The target is a bacterial pyridoxamine 5'-phosphate oxidase N-terminal domain-containing protein.

Target sequence: MDLLNHAARAALTAGHLAHLVTLDPDGAPQVSIVWTGLDADEIVTGHLFATKKVRNCERDPRVAISLETGGRNEMGLDNYLVVHGTARIQEGGAPELLQRLAAVYLGPGVPFPPMPDPPPGFVLRTSPTRVLGVGPWGV

Starting nanobody, numbered sequentially along its chain: QLQLVESGGGLVQAGGSMRLSCAASGSIIGDFMGWHRQAPGKQRELVAAITEEDTYYDDSVKGRFTISRDNTKNTVYLQMNSLKVEDTAVYYCARIREVEMRPDYWGQGTQVTVSS

Co-folded model of the target and the binder:
């Protein structure tokens, strides 16, 4: 079942900053700002280092991703998209993903990451399990 | 606002060792922290970075420098061994925003001078 319709896919690739929620060892939420992309039906985020969000997903794959998407509904409420999902960790590929996303978030031709020989890092791949929000997301 | 204060710099002979400290005014748990340096006439460059579980080092310092942290003291350290004249610089502690790989808080810096 494809939970992300065309509008949701466009929003996830349009260069909006997203909030990624992961679970700490004691179950507390940890929230961070990420760039998002899509590979087929997976939401992808790139991470140069094994930060807390990466280690949280190793322990507990449940995540949520939220973003303000621009536009308002007929009542004047701002649109937003929330995706619940499960994340898997791919070792390597972060610099290549981040360069692709930089074309959207920073502009075409902007080199990123801004360092020589960046580490291969990690790509989090989130499979959606639930879609929520205000906007044309089909929910 | 987070404040970062470096200490431990000074004059050292080539081949020697030195340990820099960076005291934070608040918790650094979960933060991406780094040491940068700026040599005369050069741009500031990332030397080492530390997260909760991983470290990064510039190739010029691998095997000689070690970054570490003590979250109970809100302090980040840079142990510098086998120092070379080329390591002479002002060393800055920073918190680095992971997404942009850009520091959002800097210390004022501490001078390290390596004499031959």
């Amino acid at each position: 079942m494809d939970l992300l319709n065309h509008a949701a896919r466009a929003a996830l690739t349009a260069g909006h900053l997203a909030h990624l929620v992961t679970l700490d060892p004691d179950g507390a939420p940890q929230v961070s700002i990420v760039w998002t992309g899509l590979d087929a039906d997976e939401i992808v985020t790139g991470h140069l280092f094994a930060t807390k969000k990466v280690r949280n997903c190793e322990r507990d794959p449940r995540v949520a991703i939220s973003l303000e998407t621009g536009g308002r509904n007929e009542m004047g409420l701002d649109n937003y998209l929330v995706v619940h999902g499960t994340a898997r960790i791919q070792e390597g590929g972060a610099p290549e993903l981040l360069q692709r996303l930089a074309a959207v978030y920073l502009g075409p031709g902007v080199p990123f990451p801004p360092m020589p020989d960046p580490p291969p890092g990690f790509v989090l791949r989130t499979s959606p399990t639930r879609v929520l929000g205000v906007g044309p997301w089909g929910v | 606002q987070l404040q970062l204060v470096e200490s431990g710099g000074g004059l050292v002979q080539a081949g020697g060792s030195m340990r820099l400290s960076c005291a934070a005014s608040g918790s650094i748990i979960g933060d991406f922290m780094g040491w940068h340096r700026q040599a005369p006439g050069k741009q500031r460059e990332l030397v080492a970075a530390i997260t909760e579980e991983d470290t990064y080092y510039d190739d010029s310092v691998k095997g000689r420098f070690t970054i570490s942290r003590d979250n109970t003291k809100n302090t980040v350290y840079l142990q510098m061994n086998s120092l070379k004249v080329e390591d002479t610089a002002v060393y800055y502690c920073a918190r680095i925003r992971e997404v942009e790989m850009r520091p959002d808080y800097w210390g004022q810096g501490t001078q390290v001078t390596v004499s031959s």

All structures and effects on binding described here are computed predictions, not laboratory measurements.

Do D to I at position 54 and E to W at position 100 make the nanobody's association with the target less stable?

Prediction: Yes, association becomes less stable. Acidic residues in CDR2 and CDR3 become hydrophobic, but neither this mutant nor the starting design can be placed reliably on the target, so contacts offer no explanation. The starting design remains the template, the best design so far.

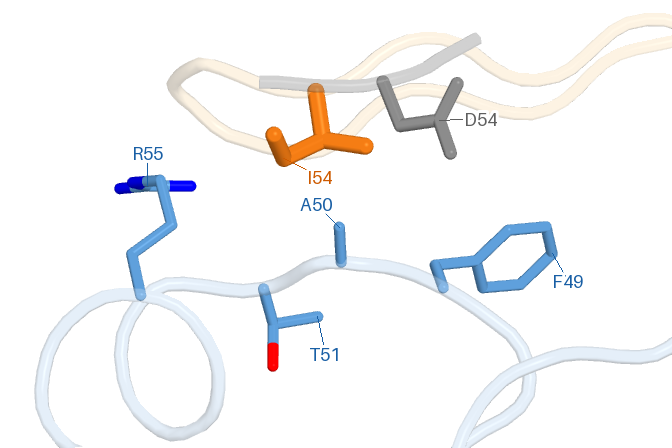
D to I at position 54 near target F49, A50, T51 and R55, with the old side chain gray, the new one orange and target residues blue. Dashes in these pictures mark polar contacts in a single prediction; a bond that most other predictions lack is treated as absent in the text.

G to D at position 30: good idea or bad idea for binding?

Prediction: Good idea, affinity rises. The binder now takes a defined position on the target, although D30, in CDR1, makes no lasting contact itself. Replacing a flexible glycine may help indirectly by restraining the loop. This mutant becomes the template.

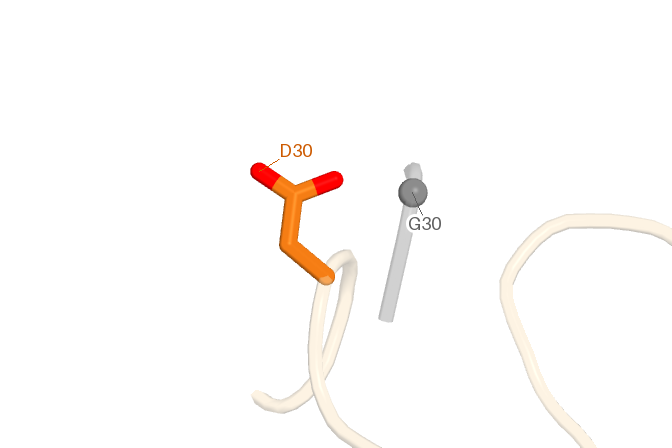
G to D at position 30, with no target residue near enough to show.

Do D to F at position 54 and E to W at position 98 do anything to binding at all?

Prediction: Yes, they weaken it greatly. In the template, D54 rests against target A50 and hydrogen-bonds to its backbone, while E98 in CDR3 forms a salt bridge with target K53. With both carboxylates replaced by aromatic rings, the mutant has no dependable placement. Either substitution could be responsible.

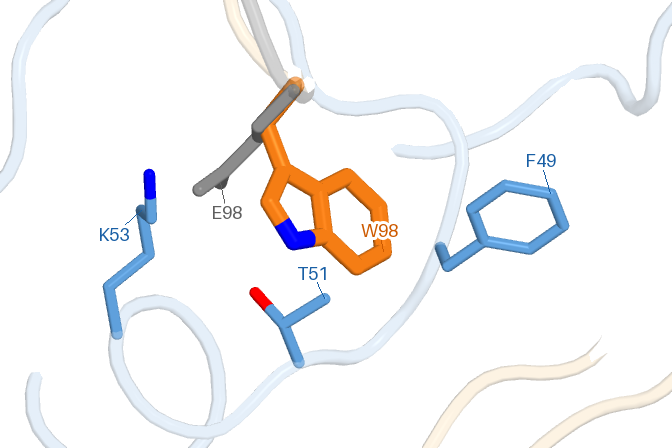
E to W at position 98, with target F49, T51 and K53.

How would binding shift if the binder took on F to M at position 32 and D to P at position 54?

Prediction: It would probably not shift. In CDR1, F32 lies against target F49 and T51, whereas M32 meets only F49. P54 exchanges the contacts with target A50 for a backbone hydrogen bond to target R55. The binder repositions, bringing its L46 onto target F49 while its V99 and M101 leave target W35 and P114. Gains and losses seem to cancel, and the template stays.

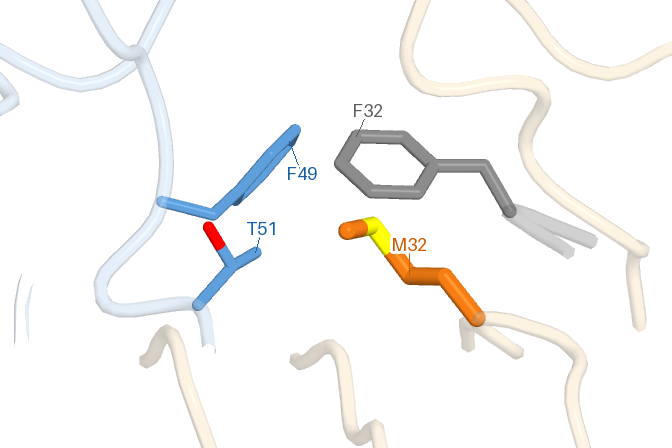
F to M at position 32, with target F49 and T51.

Would you expect D to N at position 54 and E to D at position 100 to destabilise the complex?

Prediction: No, the complex is likely stabilised. N54 keeps the contacts with target A50 and adds packing against F49, whose ring may prefer a neutral neighbour. D100, like the glutamate before it, only grazes the target. Binder V99 gains target V34 and binder R102 gains P114, while binder M101 loses F49. The credit cannot be divided, and both substitutions enter the template.

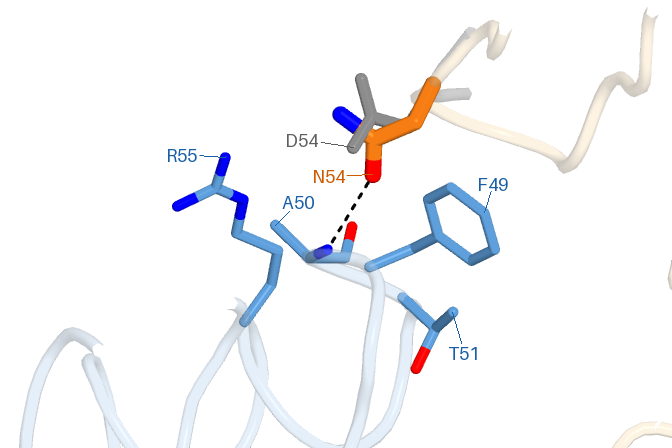
D to N at position 54, with target F49, A50, T51 and R55.

Do D to M at position 100 and R to V at position 102 make the association less stable?

Prediction: Yes, far less stable. In the template's CDR3, D100 brushes target W35 and F112, and R102 leans on target P114. The mutant cannot be placed with confidence. Such modest contacts hardly explain so large a loss; perhaps the charged residues support the loop's shape.

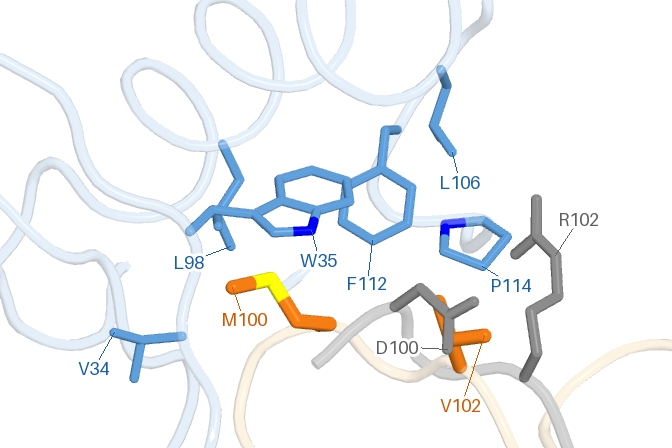
D to M at position 100 and R to V at position 102, with target V34, W35, L98, L106, F112 and P114.

E to P at position 98: good idea or bad idea for binding?

Prediction: Bad idea; binding drops sharply. Proline cannot form the salt bridge to target K53, and no reliable binding arrangement remains. This lone substitution shows that position 98 matters, though proline may distort the CDR3 backbone as well as remove the charge.

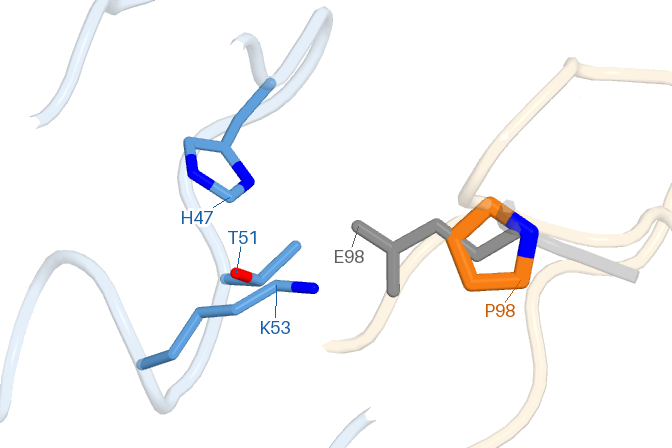
E to P at position 98, with target H47, T51 and K53.

Do E to H at position 98 and V to M at position 99 do anything to binding?

Prediction: Yes, they weaken it severely. The template's E98 pairs with target K53, and its V99 nestles against target I33, V34 and W35. The mutant's placement is uncertain. Methionine may be too long for that patch, but losing the acid could suffice, since every mutant lacking E98 fares much worse.

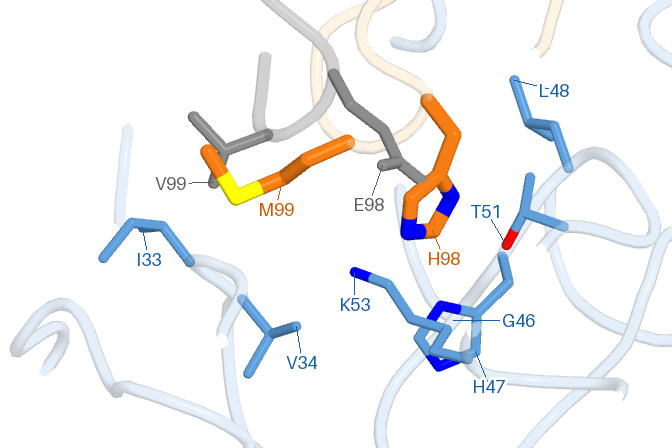
E to H at position 98 and V to M at position 99, with target I33, V34, L48 and K53 among their neighbours.

How would binding shift with R to I at position 102?

Prediction: It would likely weaken. R102 lies against target P114, whereas I102 finds no consistent partner. A shorter, branched side chain may lack the reach, which also fits the earlier mutant carrying valine here.

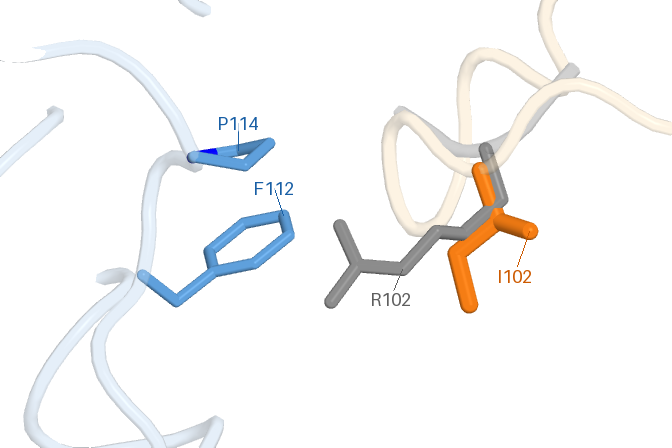
R to I at position 102, with target F112 and P114.

Would you expect D to Y at position 30 and N to R at position 54 to destabilise the complex?

Prediction: Yes, the complex is likely much less stable. D30 only skims target K52, but N54 fits against target F49 and A50 and bonds to the A50 backbone. The mutant has no trustworthy placement. Arginine may be too large, or be repelled by nearby target R55, though the tyrosine could also contribute.

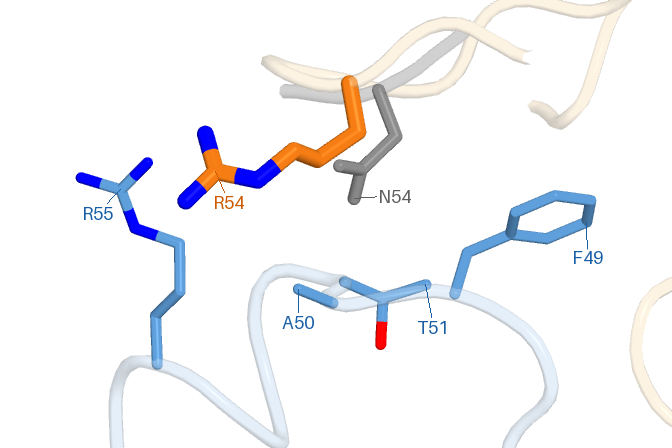
N to R at position 54, with target F49, A50, T51 and R55.

Do F to W at position 32 and T to I at position 51 make the association less stable?

Prediction: No, association becomes far more stable. W32 meets target F49 just as F32 does. In CDR2, the binder's T51 has no steady partner, but I51 reaches that same ring, plausibly burying more hydrophobic surface. Binder E52 also gains packing against target T51 and K52 and a hydrogen bond to the K52 backbone, while binder R102 leaves target P114. Both substitutions join the template.

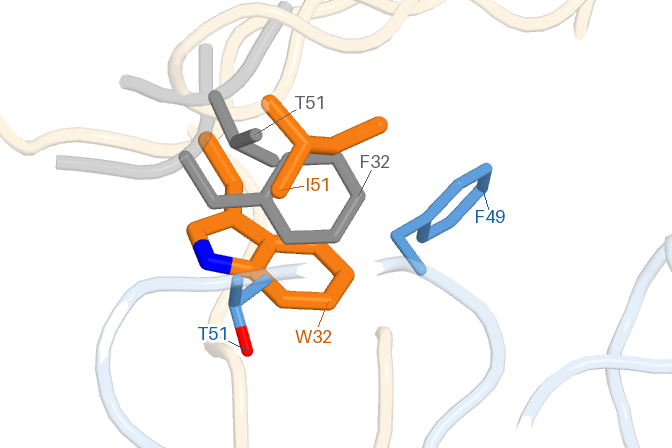
F to W at position 32 and T to I at position 51, with target F49 and T51.

W to P at position 32 with N to D at position 54: good idea or bad idea?

Prediction: Bad idea; binding drops. P32 loses the hold that W32 has on target F49. D54 still touches that ring but lacks the hydrogen bond from N54 to target A50. Binder E53 also loses a salt bridge with target R55, and binder M101 parts from target L48. Either substitution may loosen the fit.

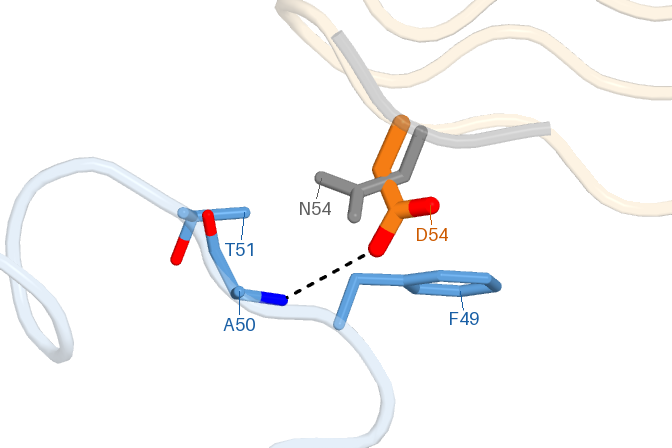
N to D at position 54, with target F49, A50 and T51.

Do E to V at position 52 and Y to V at position 56 do anything to binding at all?

Prediction: Yes, they weaken it greatly. V52 still touches target T51 but gives up the glutamate's packing and hydrogen bond with K52 and its salt bridge with R55. V56 retains target F49 but loses M115. The bridge from binder E53 to target R55 goes too. Valine appears too short, and at position 52 too nonpolar, to replace these CDR2 residues.

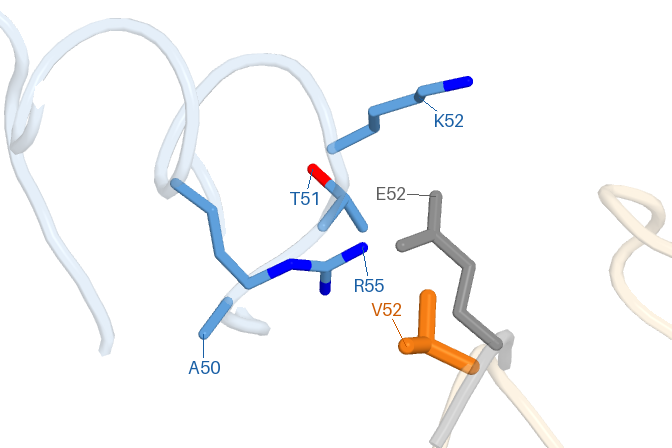
E to V at position 52, with target A50, T51, K52 and R55.

How would binding shift if the binder took on W to F at position 32 and D to M at position 58?

Prediction: It would probably strengthen. Either ring at position 32 contacts target F49. In CDR2, D58 scarcely reaches target P116, whereas M58 packs against it, a plausible match of two nonpolar side chains. Binder L46 and N54 gain target M115 and A50 respectively, and binder D59 adds a backbone hydrogen bond to target D117. This mutant becomes the template.

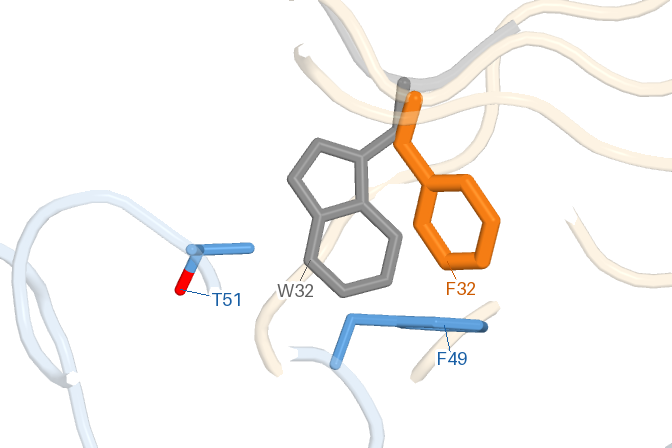
W to F at position 32, with target F49 and T51.

Would you expect Y to F at position 56 and M to F at position 101 to destabilise the complex?

Prediction: Yes, the complex is likely destabilised. Lacking the hydroxyl, F56 keeps target F49 and M115 but loses both packing and a hydrogen bond with P116. In CDR3, F101 adds target M115 to the methionine's contacts with L48, F112 and P114. Binder D59 gains target P116, yet binder F32, L46 and E52 each lose packing, so the losses seem to outweigh the gains.

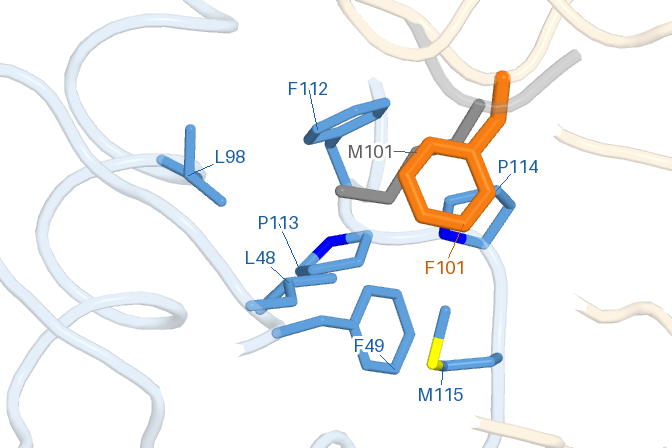
M to F at position 101, with target L48, F49, F112, P114 and M115 among its neighbours.

Does N to Y at position 54 make the association less stable?

Prediction: Yes, much less stable. Y54 preserves the asparagine's contacts and adds target T51 and a hydrogen bond to target R55. However, binder E52 and M58 lose their packing against target K52 and P116, and binder D59 loses its bond to D117. The ring may prop the surfaces apart, consistent with the poor showing of other mutants carrying bulk here.

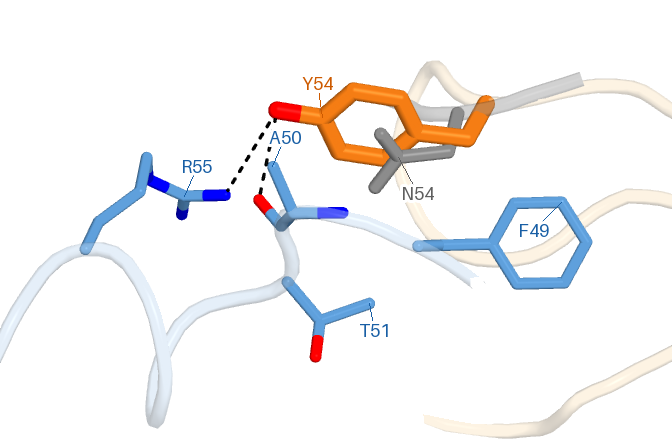
N to Y at position 54, with target F49, A50, T51 and R55.

Y to W at position 56: good idea or bad idea for binding?

Prediction: Neither, really. Binding holds about steady. W56 keeps target F49, M115 and P116 and reaches P119, but lacks the hydrogen bond to P116. Binder M101 gains target M115, while binder M58 and D59 let go of target P116 and D117. The trade looks even, and the template stays.

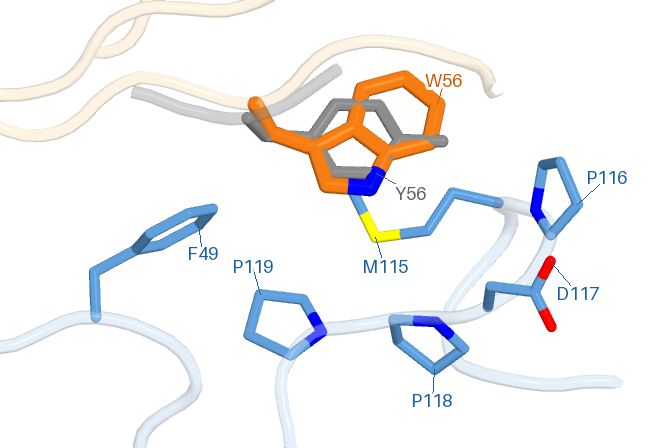
Y to W at position 56, with target F49, M115, P116, D117, P118 and P119.

The best design overall is the fourteenth mutant, predicted to bind far better than the start, with a confidently modelled interface. It carries G to D at position 30, T to I at position 51, D to N at position 54, D to M at position 58 and E to D at position 100.

Final sequence: QLQLVESGGGLVQAGGSMRLSCAASGSIIDDFMGWHRQAPGKQRELVAAIIEENTYYMDSVKGRFTISRDNTKNTVYLQMNSLKVEDTAVYYCARIREVDMRPDYWGQGTQVTVSS

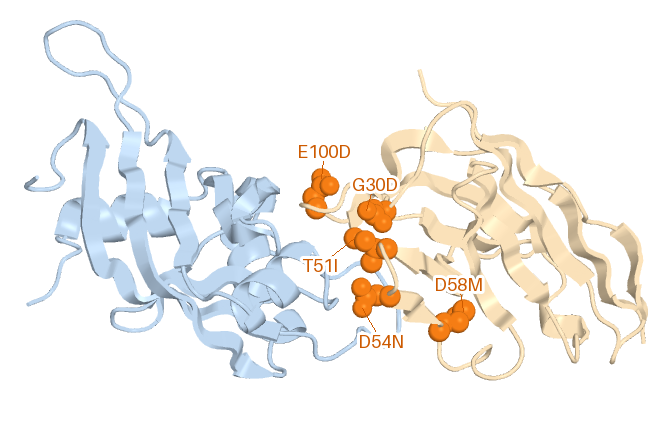
The final complex, with the target pale blue, the binder pale orange and side chains that differ from the start as orange spheres.

So what does this target want from a binder? The predictions favor surrounding target F49 with an aromatic ring at binder position 32, a hydrophobic isoleucine at 51, a compact asparagine at 54 that bonds to the target's A50 backbone, and tyrosine or tryptophan at 56. Nonpolar packing continues with binder V99 on target I33, V34 and W35, binder M101 on target L48, F112 and P114, and binder L46 and M58 on target M115 and P116. They also favor glutamates at 52 and 98, facing target R55 and K53, and aspartate over glycine at 30.

They disfavor replacing either glutamate, putting bulk at 54, or exchanging R102 for a short branched residue. Proline at 32 and valine at 56 also look unwise, though these, like the loss of E52, appear only alongside another substitution. A larger side chain that gains contacts locally can still lower predicted affinity when its neighbours lose theirs.